The target is a DUF4406 domain-containing protein from Dyadobacter.

Target sequence: MKKIYISGKITGVPIEQARAKFAEAERILMCSGMDPVNPMKNGLPETASWKEHMVEDIEMLLDCQAILMLSCWRTSKGAKIKKAIAEQMGMEILTFKERNIDQKNSGAIRQS

Starting nanobody, numbered sequentially along the chain: EVQLVESGGGLVQAGGSLRLSCVASGITLSDDVFAWYRQPPGNERDWVATITDWLTLFADSVKGRFTVSRDNAKNTLYLQMNSLEPEDTATYYCWDMDNDIWGQGTLVTVSS

In silico complex, binder last:
């Protein structure tokens, strides 16, 4: 099963909203025959520093074959750093698809 | 009641194209997670593609050849299949993951 790291904004977002967003992505990946890696389940206490989270999350990322970038990643330093690592490691990059105005809920396939 | 009805299957030569449709009734497509599966003769159903309002995923075997889209005005999902190979022969199903509803399937036969 392909391991997919879920990356997005956690810091500065209400914790329940972040949990819900990552859980939604996790469910979609599982139903698509993939093995999601959810960093909100990294086992660290809520009092852990941003640095402690980043170290653990990068370790988890390096075990994956791909990274899924949630729509909020563009405003997250941590998510941007993990995307850069994934790119250098040759991982598949899965990004939020933008809707085409002419086809509203349709999207182009993002392969990179 | 929720129903999904696939259509557009048929016989096509290798290298050809088909577009499958999945018409939904009893739901609005906009927020549900939908997937395309296929069942080759004598085998289990295999995941093909997943589409949401923000994410599109494909099985490695179809990447670059298949695309998915939806038309919310027609409450319809599409699977565009290009560069078809005999290994693509299967009954194709659409699935609403949120309601756990499957369509009846549409048969695609790709001859060499």
């Amino acid at each position: 099963m392909k391991k997919i790291y879920i990356s997005g904004k956690i810091t500065g977002v209400p914790i329940e909203q972040a949990r819900a967003k990552f859980a939604e992505a996790e469910r979609i990946l599982m139903c698509s025959g993939m093995d999601p890696v959810n960093p909100m389940k990294n086992g660290l206490p809520e009092t852990a520093s941003w640095k402690e989270h980043m170290v653990e999350d990068i370790e988890m990322l390096l075990d994956c074959q791909a990274i899924l970038m949630l729509s909020c990643w563009r405003t997250s330093k941590g998510a941007k750093i993990k995307k850069a690592i994934a790119e250098q490691m040759g991982m598949e990059i899965l990004t939020f698809k933008e809707r085409n105005i002419d086809q509203k809920n349709s999207g182009a396939i993002r392969q990179s | 009641e929720v129903q999904l009805v696939e259509s557009g299957g048929g016989l096509v030569q290798a290298g050809g194209s088909l577009r499958l449709s999945c018409v939904a009734s009893g739901i609005t497509l906009s927020d549900d997670v939908f997937a395309w599966y296929r069942q080759p003769p004598g085998n289990e159903r295999d995941w093909v593609a997943t589409i949401t309002d923000w994410l599109t995923l494909f099985a490695d075997s179809v990447k670059g050849r298949f695309t998915v889209s939806r038309d919310n005005a027609k409450n319809t999902l599409y699977l565009q299949m290009n560069s078809l190979e005999p290994e693509d022969t299967a009954t194709y199903y659409c699935w609403d993951m949120d309601n756990d509803i499957w369509g009846q399937g549409t048969l695609v036969t790709v001859s060499s």

All structures and binding changes here are computational predictions, not measurements.

The first variant carries V33->P, D53->S and T56->L. Judged against the starting nanobody, its predicted hold on the target is firmer, and it becomes the incumbent. In CDR1, P33 packs on target I28 as valine did. In CDR2, S53 gives up the aspartate's faint contact with target F96 and R99, while position 56 still only grazes target I109. The binder shifts and sheds some packing, so the contacts leave the gain unexplained.

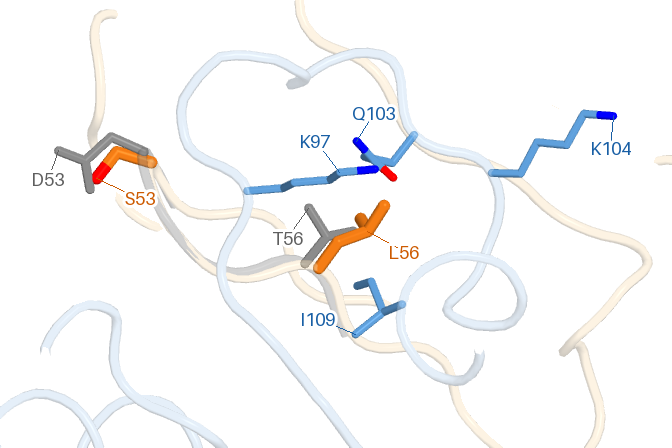
T56->L and D53->S near target K97 and I109, with old side chains gray, new ones orange and target residues blue. These views use one predicted model apiece and draw its polar contacts as dashes; the text counts only contacts that most of the models share.

As a result of L55->M, L57->I and W95->L, much of the predicted affinity is lost, and the incumbent stays. The original CDR2 leucines rest on target L68 and M34, and W95 in CDR3 on target C31. The variant has no reliable pose. All three replacements are hydrophobic, which suggests that shape matters at one or more of these sites.

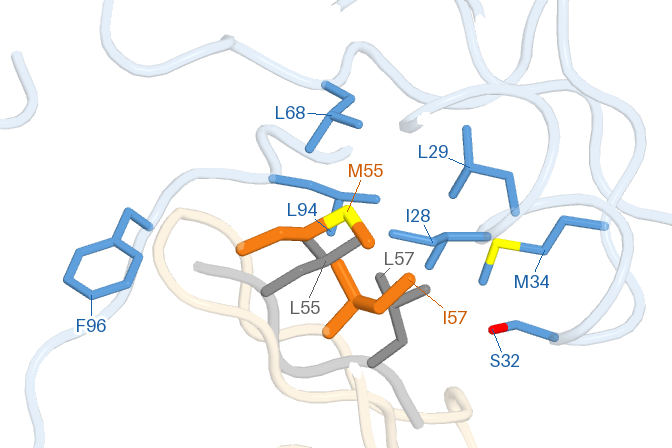
L55->M and L57->I among target M34, L68, L94 and F96.

Following T50->H, W54->M and W95->T, the complex shows severely impaired binding in the model, and the mutations are dropped. In the incumbent's CDR2, T50 hydrogen-bonds to target S32 and W54 lies against target E24 and F96. No dependable placement emerges. Losing the broad ring of W95 from target C31 may contribute, but it is not tested alone.

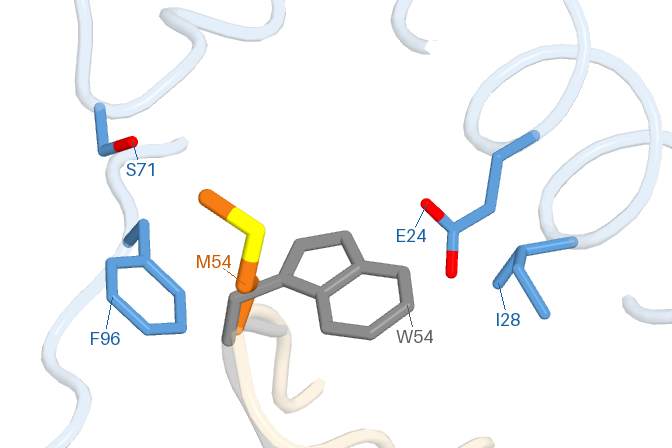
W54->M, overlaid on the earlier pose, with target E24, I28 and F96.

Next come P33->S and T52->A. Against the incumbent, the modelled hold is looser, so neither is kept. Binder P33 and T52 both pack on target I28, whereas serine and alanine only brush it. Thinner cover of this hydrophobic helix residue may be the cost, although binder W54 and M97 move onto it as the pose shifts.

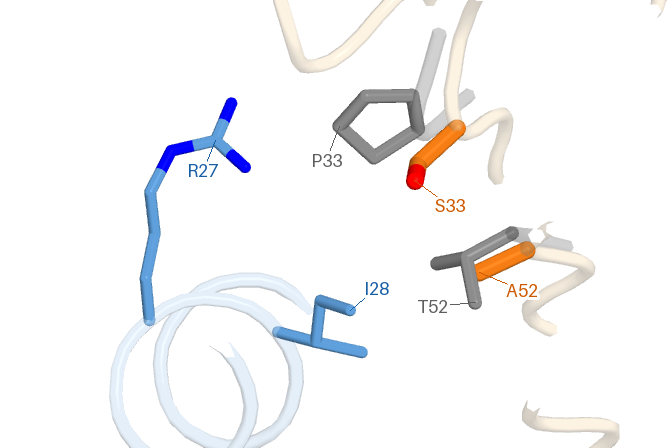
T52->A and P33->S beside target R27 and I28.

With F58->H and D98->E, predicted affinity is lost, and the incumbent stands. Position 58 in CDR2 makes no lasting contact either way, and E98 in CDR3 retains the aspartate's salt bridge to target R27. The binder moves, with W54 replacing P33 on target I28, but the contacts offer no clear cause.

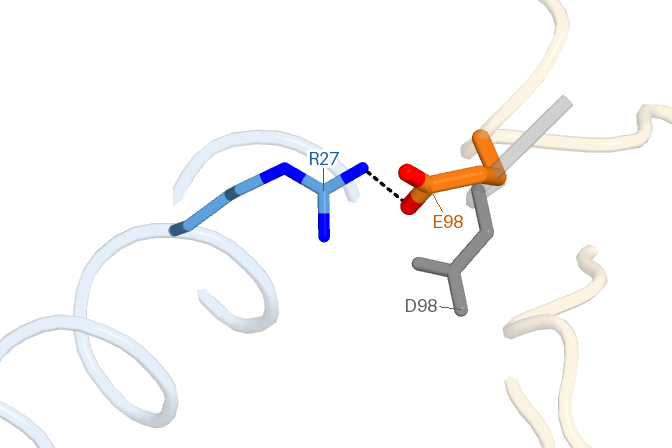
D98->E with target R27.

After S53->P and M97->F, the complex shows impaired predicted binding, and both are discarded. P53 gains a backbone hydrogen bond to target R99, and F97 in CDR3 extends the methionine's packing from target C31 to M30 as well. However, binder P33 slides from target I28 to C31, and W54 leaves target E24 and F96. The new contacts apparently fail to repay those losses.

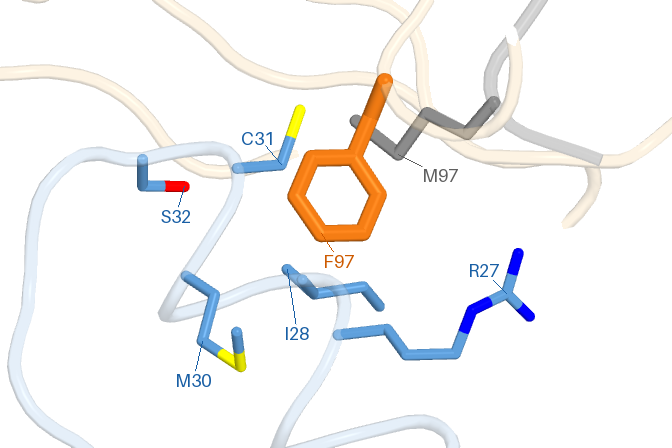
M97->F beside target I28, M30 and C31.

The L57->F and D98->S variant has a far looser predicted hold than the incumbent and is set aside. Binder L57 packs on target M34, and D98 pairs with target R27. Serine cannot supply that charge, and phenylalanine may crowd the leucine's site, but no trustworthy pose is available to check.

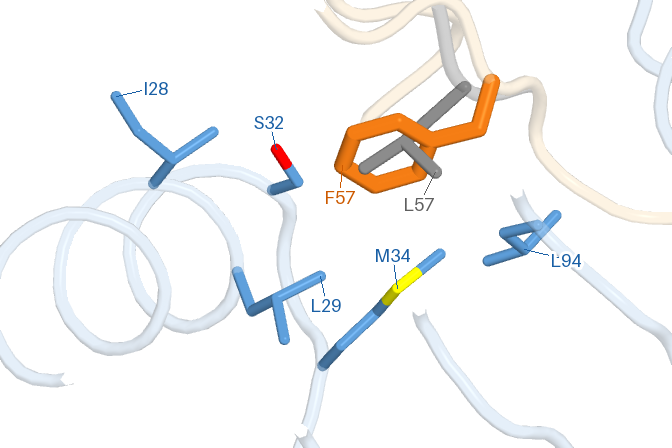
L57->F, overlaid on the earlier pose, near target S32, M34 and L94.

As a result of D32->N and W54->G, predicted affinity is gained, making a new incumbent. N32 in CDR1 hydrogen-bonds to target R99, where aspartate had no stable contact. G54 gives up the tryptophan's packing on target E24 and F96 and just reaches target T95. The binder resettles: S53 hydrogen-bonds to the backbone of target K97, L55 packs on target F96, and P33 meets target R99. Framework D60 and K63 lose their salt bridges to target K2 and E92. Removing the bulky ring plausibly lets CDR2 approach the target's strand, though the two mutations are not separated.

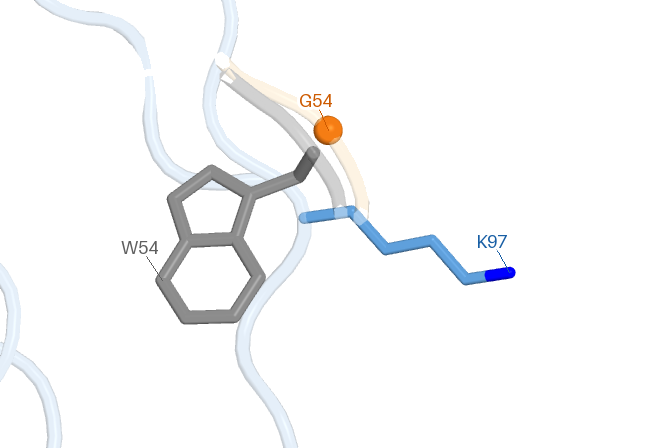
W54->G near target K97, with the old binder overlaid on the new pose.

Following L29->F and T52->A, the complex shows improved binding in the model, and both are carried forward. Position 29 in CDR1 stays off the target. A52 packs on target I28 and F96, where threonine reached only I28. Binder N32 and P33 lose target R99, but D98 also escapes the like charge of target E24. T52->A appeared earlier in a weaker variant, so its value may depend on the pose or the accompanying mutation.

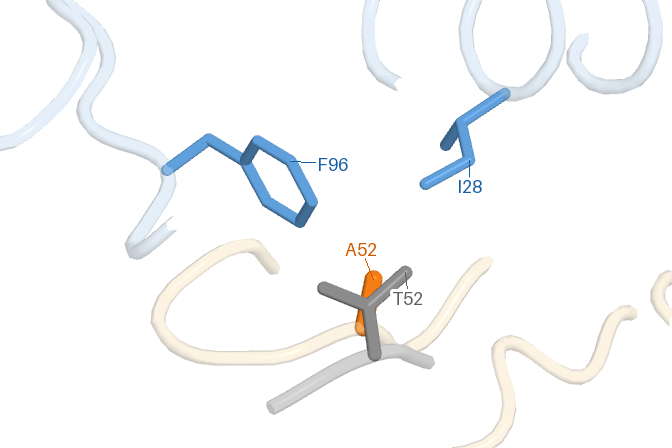
T52->A with target I28 and F96.

With A52->Y and S53->T, the predicted hold is far looser than the incumbent's, and the pair is rejected. Y52 keeps target I28 and F96 and adds hydrogen bonds to target E24 and R99. T53 retains a hydrogen bond to target K97 but loses the serine's packing and backbone-to-backbone bond there. The larger side chains may pry CDR2 out of position despite the tyrosine's extra contacts.

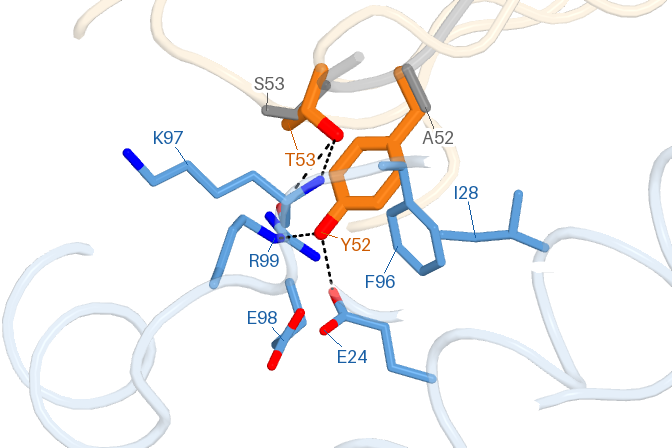
A52->Y and S53->T among target E24, I28, F96, K97 and R99.

Through L55->A and D98->E, a large share of the expected affinity is lost, leaving the incumbent in place. Binder L55 spans target L68 and F96, and D98 now bridges to both target R27 and R99. The variant cannot be placed with confidence. Alanine is probably too short to cover the hydrophobic strand residues, and the longer acid may also contribute.

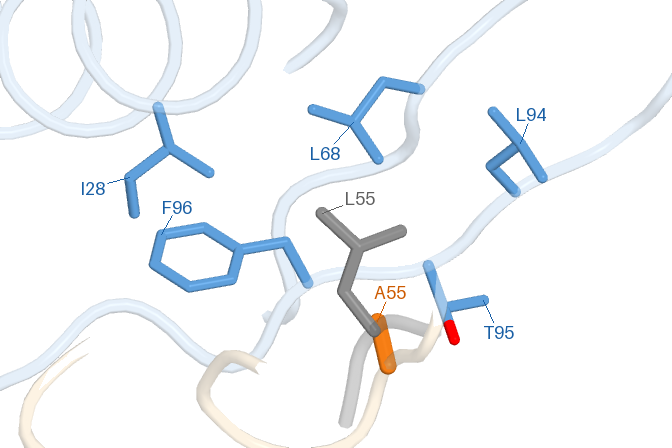
L55->A, overlaid on the earlier pose, near target L68, L94 and F96.

Following M97->D and D98->W, modelled binding is greatly impaired, and neither is retained. Binder M97 packs on target I28 and C31 while its backbone hydrogen-bonds to target R27. No credible pose results. The mutations put a charge at a hydrophobic site and remove the acid facing two target arginines, and either could be costly.

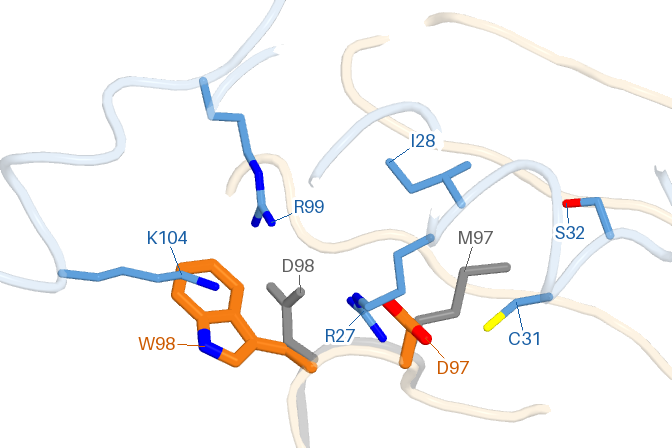
M97->D and D98->W, overlaid on the earlier pose, with target R27, I28, C31 and R99.

The next variant combines S53->T, G54->P and D98->S. Its computed hold is looser, so the incumbent remains. T53 loses the hydrogen bonds to target K97, and S98 loses both salt bridges. P54 packs on target T95 and F96 but lacks the glycine's backbone hydrogen bond to T95, and proline has no amide hydrogen to donate. These polar links seem worth more than the added packing.

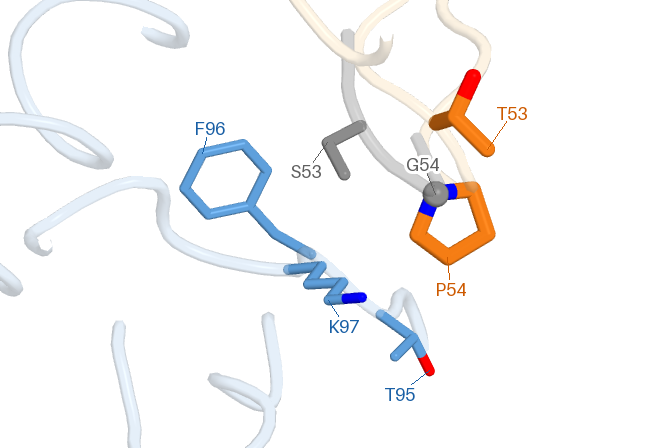
G54->P and S53->T along target T95, F96 and K97.

As a result of F34->L in CDR1 and N99->K in CDR3, predicted affinity is gained, and this variant takes over as incumbent. Neither position has a steady target contact before or after. The pose adjusts so that binder D31 forms a salt bridge with target R99 and P33 packs on it again, suggesting an indirect benefit through loop placement.

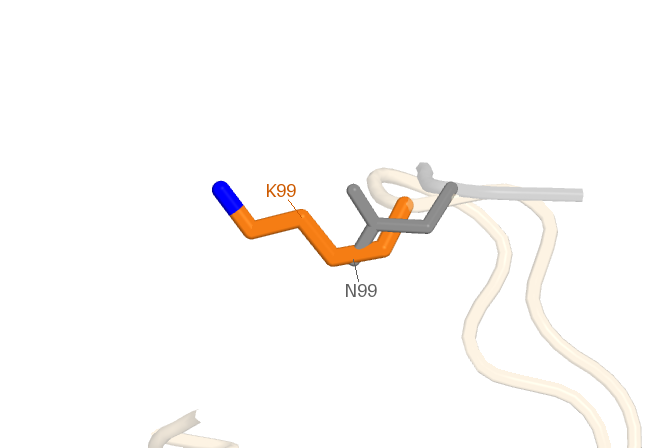
N99->K, with no target residue close enough to draw.

After D31->P and S53->G, the complex shows sharply impaired predicted binding, and both are dropped. P31 loses the salt bridge and packing with target R99, and G53 lets go of target K97. Binder G54 also loses its bond to target T95, and A52 moves from target F96 to I28. Both loops appear to lose their anchors on this stretch.

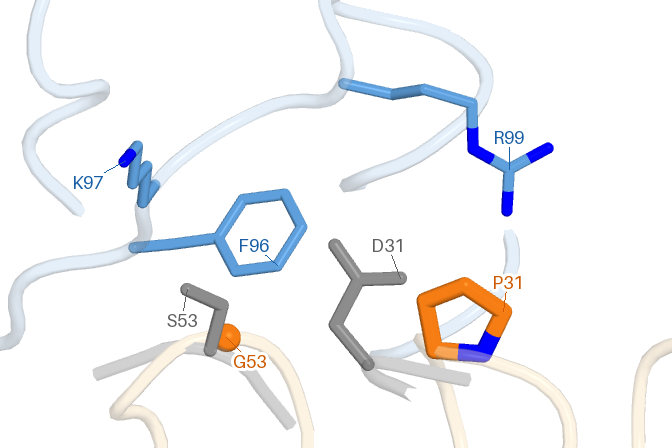
S53->G and D31->P with target F96, K97 and R99.

With S30->A and D100->N, the modelled hold is neither firmer nor looser, and the incumbent is kept. These CDR1 and CDR3 positions make no sustained target contact, so the hydroxyl and the charge seem dispensable.

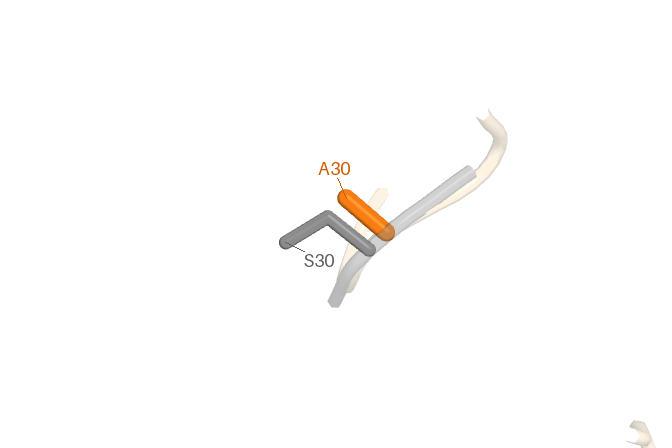
S30->A, with no target residue in range.

Through S30->A and F58->L, predicted affinity is neither appreciably gained nor lost, and neither is adopted. Binder position 58 stays clear of the target whether aromatic or aliphatic, as does position 30 in both forms.

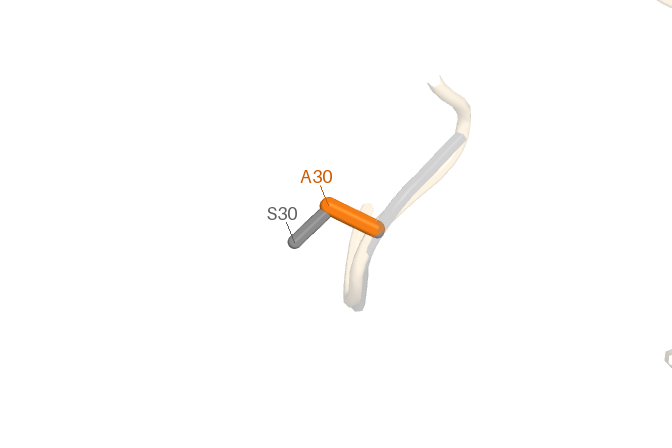
S30->A, shown without any nearby target residue.

Following F58->L and D100->N, the complex shows essentially unchanged binding in the model, and the incumbent stays. Again, neither the old nor the new side chains engage the target.

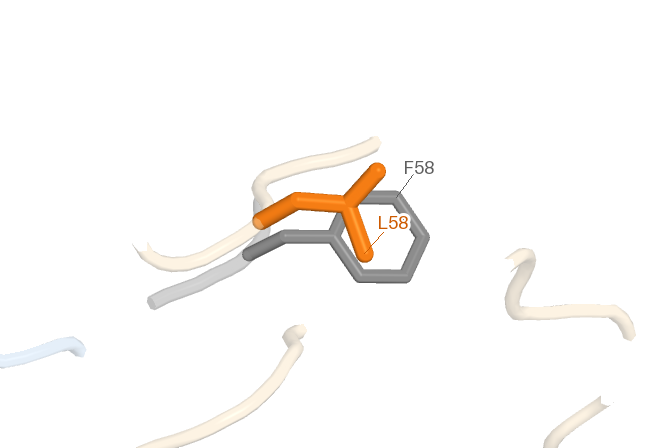
F58->L, with no target residue near enough to show.

The best design carries L29->F, D32->N, V33->P, F34->L, T52->A, D53->S, W54->G, T56->L and N99->K. It has a confidently modelled interface and is predicted to bind far better than the start.

Final sequence: EVQLVESGGGLVQAGGSLRLSCVASGITFSDNPLAWYRQPPGNERDWVATIASGLLLFADSVKGRFTVSRDNAKNTLYLQMNSLEPEDTATYYCWDMDKDIWGQGTLVTVSS

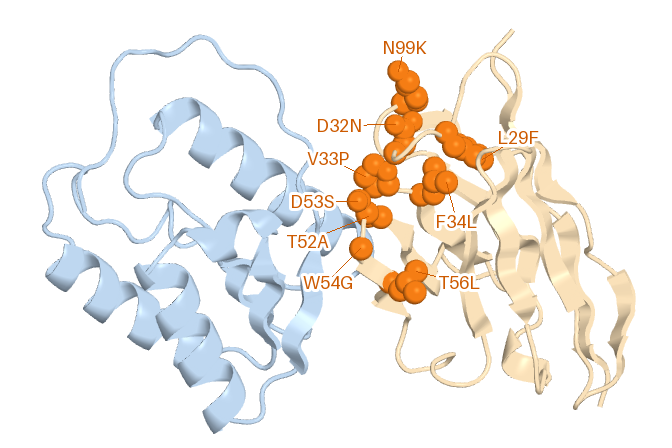
The final complex, with the target pale blue, the binder pale orange and the changed side chains as orange spheres.

The predictions favor a binder that covers the target's helix from R27 to S32 and follows its backbone from T95 to K97. On and beside the helix, binder P33, W47, W95 and M97 supply nonpolar packing against target I28, C31, S32 and M34, while Y37 and T50 hydrogen-bond to target C31 and S32. In CDR2, the favored combination is a small A52 on target F96, S53 and G54 making backbone bonds to target K97 and T95, and a leucine at 55 across target L68 and F96. Aspartates at binder positions 31 and 98 complement target R99.

The changes to avoid, inferred from combined mutations, are a large ring at binder position 52, replacing S53, proline at 54, shortening L55, shrinking W95, a charge at 97, and altering either aspartate. Binder positions 30, 58 and 100 tolerate the conservative changes that leave predicted binding level.